User: The target is a PASTA domain-containing protein from an unclassified Pseudonocardia.

Target sequence: MAEPTPIAAAPVATSWTMPNLVGTGLQDAQDAIQTLTSYGIAITKSHDATGAGRRQILDRDWKVCDQNVSPGATITSGTLIDFGAAKLSESC

Starting nanobody, numbered sequentially: EVQLVESGGGLVQAGGSLRLSCAASGFTSSIFKMTWYRQAPGKEREWVAAINVGGTTYYADSVKGRFTISRDNSKNTVYLQMNSLKPEDTAVYYCNVLVVEVYEPSQYYWGQGTQVTVSS

All structures and binding effects here are computed rather than measured.

The binder's Y108, in CDR3, rests against target T24 and D28 and hydrogen bonds to D28 and the G25 backbone. Is Y108F predicted to improve on the starting sequence?

Advisor: No, it is a large step backward in predicted binding, and no reliable pose emerges. Phenylalanine keeps the ring but lacks the hydroxyl, so the tyrosine's hydrogen bonds probably help anchor the binder.

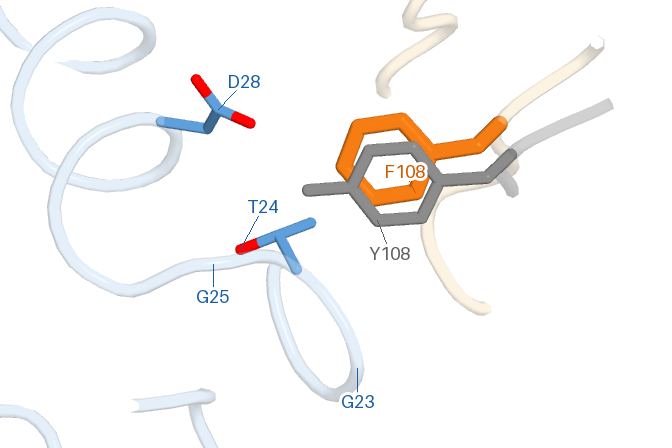
Y108F beside target G23, T24, G25 and D28, with the old side chain gray, the new one orange and target residues blue. Each close-up shows one of several predicted models, with close polar atoms joined by dashes; a bond that most other predictions lack is treated as absent in the text.

User: How does predicted binding shift, if at all, with V53I/Y103F/Y108E? Binder V53 in CDR2 grazes target T35, Y103 in CDR3 grazes G72, and Y108 hydrogen bonds to G25 and D28.

Advisor: It shifts sharply downward, with no dependable pose. Glutamate at 108 removes the ring and would bring negative charge toward target D28, a plausible cause, though the other replacements may contribute.

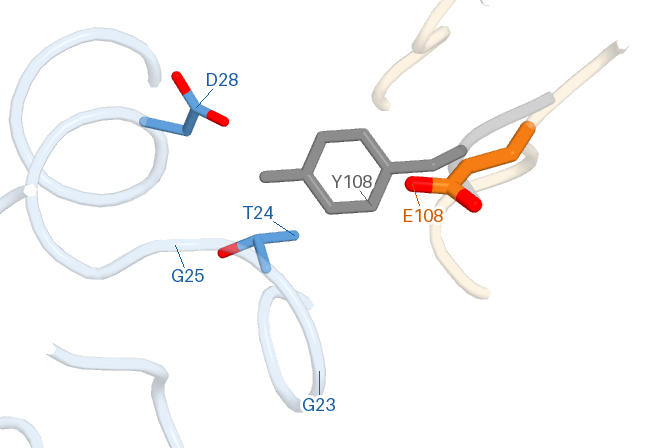
Y108E with target G23, T24, G25 and D28.

User: Binder N52, in CDR2, has no lasting contact with the target. True or false: N52E strengthens predicted binding.

Advisor: True, predicted binding improves, and this design becomes the parent sequence. E52 lies near target D31, where like charges should repel, so the contacts do not explain the gain.

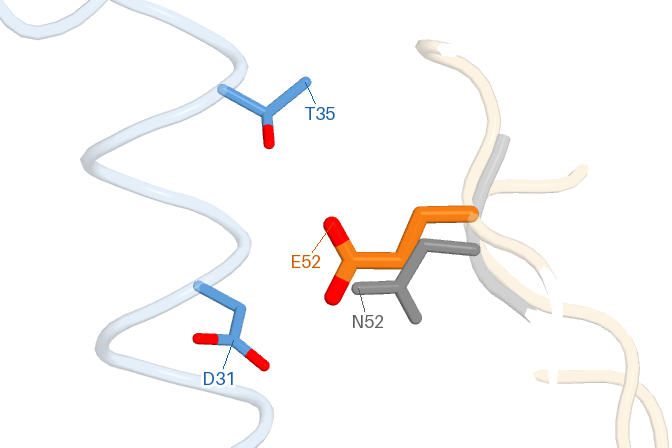
N52E with target D31 and T35.

User: Is F32Y/E52N/S106G predicted to beat the parent sequence? Binder F32 in CDR1 lies against target helix residues D31, A32 and T35, E52 is near D31, and S106 in CDR3 hydrogen bonds to the N20 backbone.

Advisor: No, it is predicted to be much worse, and its placement is uncertain. It undoes the favorable N52E, adds a hydroxyl to a ring lying against the helix and removes the serine hydroxyl. Any of these could matter.

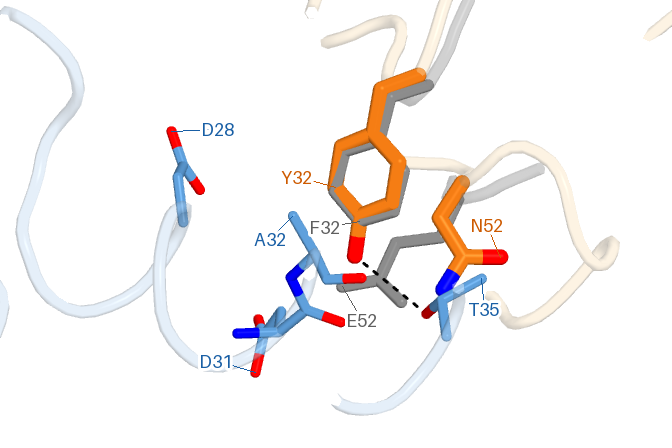
F32Y and E52N with target D28, D31, A32 and T35.

User: What happens to predicted binding with F32Y/S106T/Y108F? These binder positions contact the target's helix, N20, and the T24, G25 and D28 patch, respectively.

Advisor: It falls steeply, and the pose is unresolved. Y108F is damaging by itself, so this says little about the other replacements.

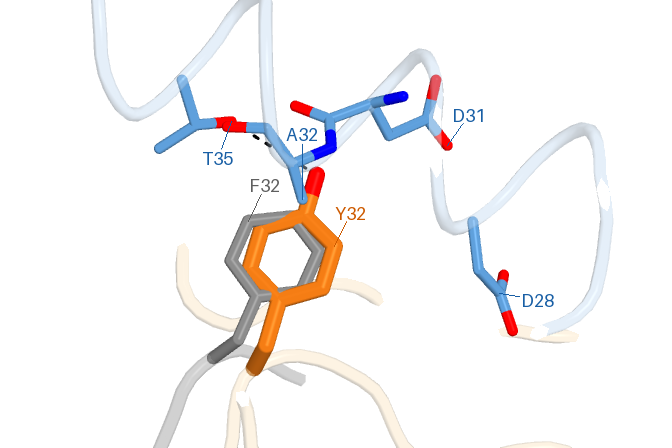
F32Y with target D28, D31, A32 and T35.

User: Binder V53 brushes target T35, while L98 in CDR3 and Y108 both lean on D28. True or false: V53K/L98F/Y108F strengthens predicted binding.

Advisor: False; predicted binding gets far weaker, with no trustworthy pose. The missing hydroxyl at 108 could again suffice, leaving the effects of the lysine and the larger residue at 98 unknown.

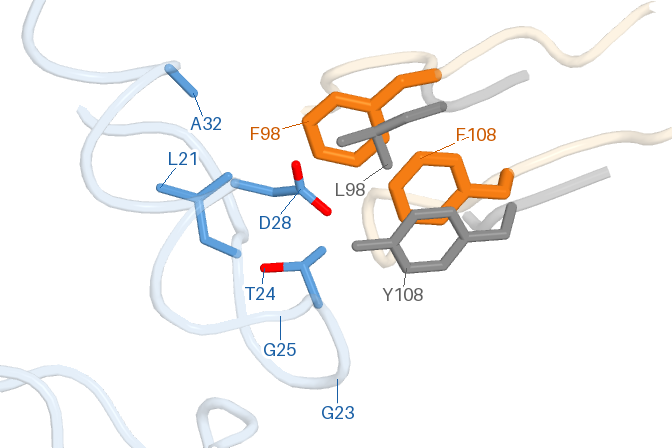
Y108F and L98F with target L21, G23, T24, G25, D28 and A32.

User: Is V53Y/V102Y/S106G a predicted improvement? Binder V53 skims target T35, V102 in CDR3 sits against T17, and S106 bonds to N20 through both backbone and side chain.

Advisor: No, it is a large predicted setback. Binder Y53 has no stable contact, Y102 covers target T17, M18 and P19, and G106 makes backbone hydrogen bonds with N20 and V22. Binder E104 gains a backbone bond to N20 and P105 meets V22, while Y103 leaves G72. CDR3 seems to rearrange, and its added contacts evidently do not make up for what is lost.

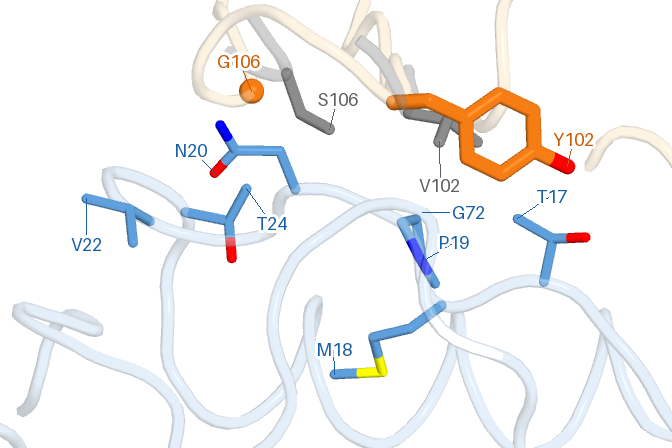
V102Y and S106G with target T17, M18, P19, N20, V22 and G72.

User: Binder L98 rests on target D28, V102 on T17 and Y103 on G72. Which way does predicted binding move with L98R/V102A/Y103F?

Advisor: Far downward, and no convincing pose is found. Arginine could in principle pair with D28, but it may fit poorly in leucine's space, and alanine offers T17 less surface. Neither explanation is tested separately.

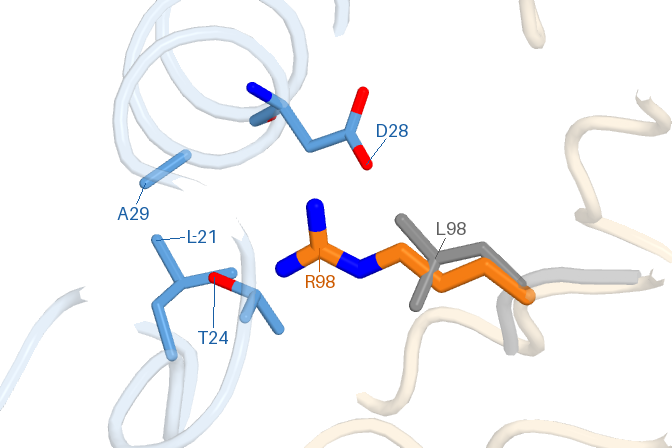
L98R overlaid on the parent sequence's pose, with target L21, T24, D28 and A29.

User: True or false: F32Y/T57I/V100A strengthens predicted binding. Binder F32 meets the target helix, T57 in CDR2 has no regular contact, and V100 in CDR3 nestles against target P19 and L21.

Advisor: False; predicted binding weakens greatly. The binder adopts another pose, in which none of the new residues keeps hold of the target. Shrinking V100 and making F32 more polar may together undermine the nonpolar packing.

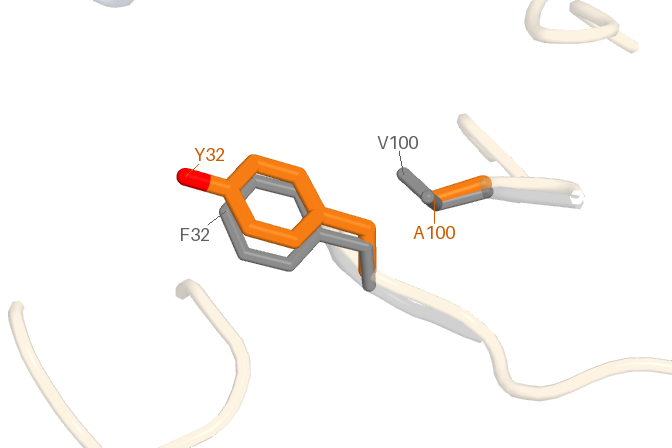
F32Y and V100A with the old binder overlaid on the new pose and no target residue close enough to draw.

User: Is V53I/T56I/E101Y predicted to outdo the parent sequence? Binder V53 lightly touches target T35, T56 in CDR2 makes no consistent contact, and E101 in CDR3 pairs backbones with N20.

Advisor: Yes, it is a predicted improvement and becomes the parent sequence. I53 and I56 both graze target T35, and Y101 keeps the backbone bond. Extra nonpolar surface near the helix may help, as may shedding a negative charge when binding an acidic patch, but no single replacement can be credited.

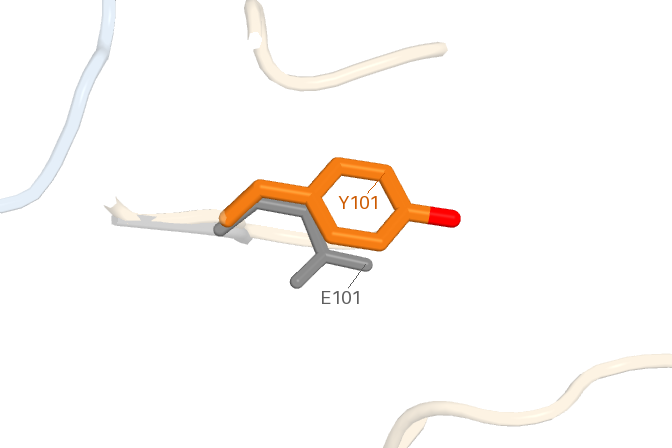
E101Y, with no target residue close enough to draw.

User: Binder E52, still near target D31, now also hydrogen bonds to T35. L98 contacts D28, and V102 contacts T17. How does predicted binding respond to E52G/L98F/V102I?

Advisor: It drops a long way. G52 loses its contacts, while F98 reaches target T24 as well as D28, and I102 adds P19. Binder I31 gains contact with target L36, and I53 with D31 and A32, but binder F32 comes off the helix. Losing that aromatic packing and the T35 bond may outweigh the additions.

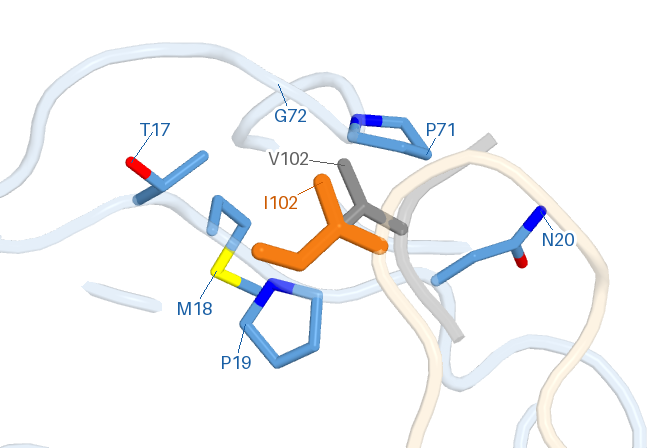
V102I with target T17, M18, P19, N20, P71 and G72.

User: Binder K33 in CDR1 forms salt bridges with target D28 and D31, E52 bonds to T35, and Y101 pairs with the N20 backbone. True or false: K33R/E52N/Y101E strengthens predicted binding.

Advisor: False; predicted binding is much weaker. R33 keeps the salt bridges and presses against those aspartates, E101 retains the backbone bond, and N52 only brushes T35. The design reverses replacements from earlier gains, so arginine is not necessarily at fault.

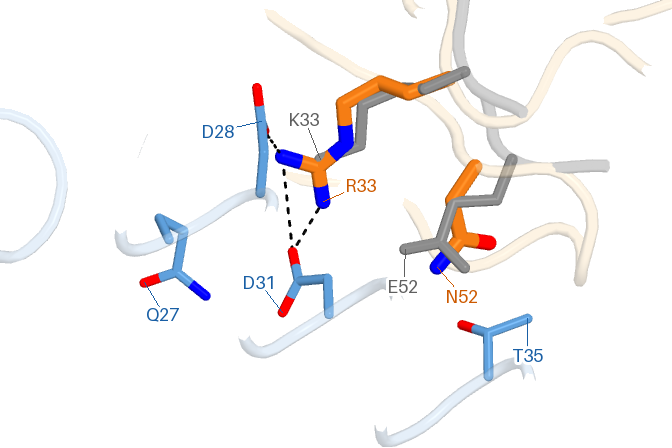
K33R and E52N with target Q27, D28, D31 and T35.

User: Is F32E/V100T/S106N expected to improve on the parent sequence? Binder F32 lies on the target helix, V100 on P19 and L21, and S106 bonds to N20.

Advisor: No, it is a step backward in predicted binding. The pose changes: E32 and T100 have no lasting contacts, and N106 just reaches target N68. Polar side chains probably suit these packing sites poorly, especially a glutamate next to target D31.

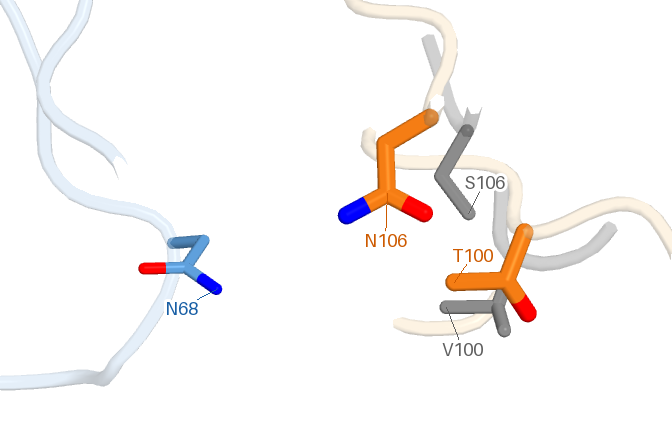
S106N and V100T with target N68, the old binder overlaid on the new pose.

User: How does predicted binding change with Y58N/V102N/Y108S? Binder Y58, at the end of CDR2, skims target D31, V102 touches T17, and Y108 contacts T24, G25 and D28.

Advisor: It declines heavily, with no reliable placement. Serine has a hydroxyl but is probably too short to make tyrosine's bonds, and asparagine at 102 gives up nonpolar packing. Their separate costs are unknown.

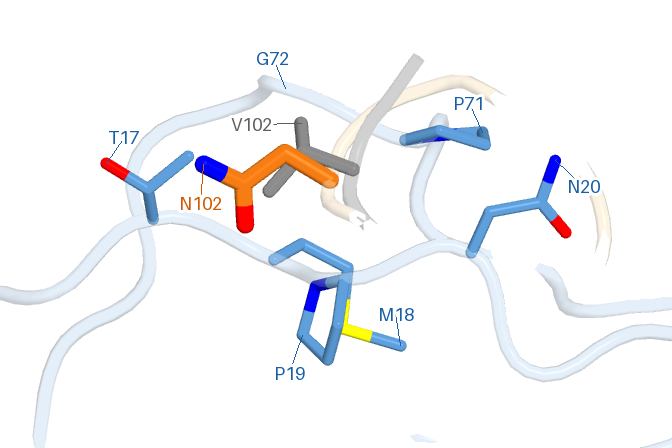
V102N with target T17, M18, P19, N20, P71 and G72.

User: Binder Y58 grazes target D31, V100 sits against P19 and L21, and Y103 against G72. True or false: Y58S/V100I/Y103P strengthens predicted binding.

Advisor: True, predicted binding improves, making this the parent sequence. S58 brushes target R60, I100 spans P19 and A32, and the P103 backbone hydrogen bonds to N20. Binder V102 moves from T17 to P19, and P105 settles against N20. Isoleucine may better fill the gap between the target's loop and helix while proline stiffens CDR3, though neither is tested alone.

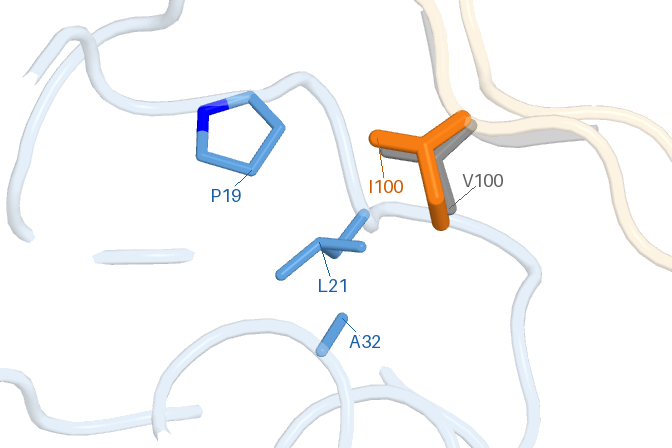
V100I with target P19, L21 and A32.

User: Does F32G/I53L/P105R improve predicted binding? Binder F32 covers target D31, A32 and T35, I53 lightly touches T35, and P105 rests on N20.

Advisor: No, the predicted loss is large and the pose is undetermined. Glycine removes the ring from the helix, and replacing proline may loosen CDR3; either could be responsible.

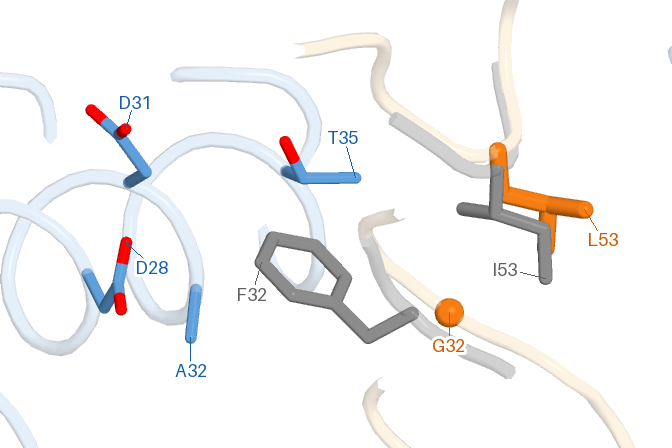
F32G and I53L overlaid on the parent sequence's pose, with target D28, D31, A32 and T35.

User: Binder E104, in CDR3, makes only glancing contact with target N20. How does predicted binding shift with E104S?

Advisor: It stays about the same, and the parent sequence is kept. S104 grazes N20 just as glutamate does, suggesting that this side chain contributes little.

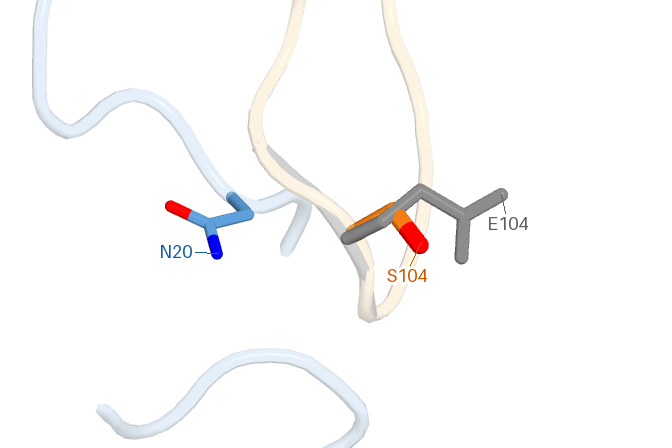
E104S with target N20.

User: Which design is best overall, and what does this target want from a binder?

Advisor: The best carries N52E/V53I/T56I/Y58S/V100I/E101Y/Y103P. It is predicted to bind far better than the start, with a confidently modelled interface.

Its sequence is: EVQLVESGGGLVQAGGSLRLSCAASGFTSSIFKMTWYRQAPGKEREWVAAIEIGGITSYADSVKGRFTISRDNSKNTVYLQMNSLKPEDTAVYYCNVLVIYVPEPSQYYWGQGTQVTVSS

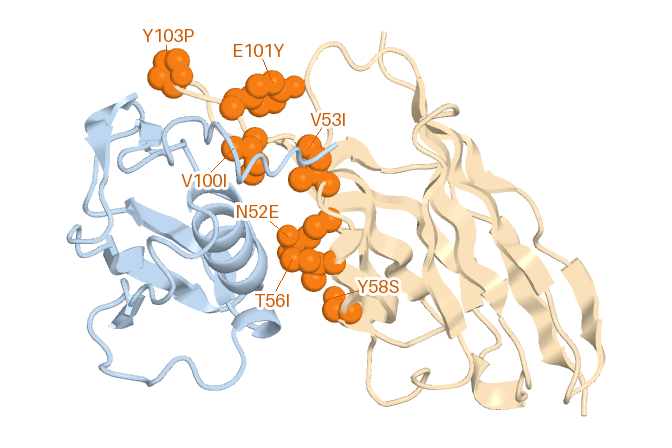
The whole final complex, with the target pale blue, the binder pale orange and side chains that differ from the start as orange spheres.

The predictions favor a binder that grips both the target's helix, from D28 to T35, and the loop around N20. The clearest requirement is tyrosine at binder 108, with its ring on target T24 and D28 and its hydrogen bonds to G25 and D28. Along the helix, the preferred design has aromatic F32 on target D31, A32 and T35, positive K33 pairing with D28 and D31, and L98 against D28. Glutamate is favored over asparagine at 52, bonding to T35 despite the nearby D31. Framework W47 rests on target R60.

At the loop, the predictions favor branched nonpolar I100 and V102 against target P19, with binder Y101, P103 and S106 hydrogen bonding to N20, largely through their backbones, and P105 lying against it. Position 104 accepts glutamate or serine.

They argue most directly against removing the Y108 hydroxyl. Designs that make 32 or 100 smaller or more polar, or that replace L98 or S106, also have weaker predicted binding, though always in combination with other replacements.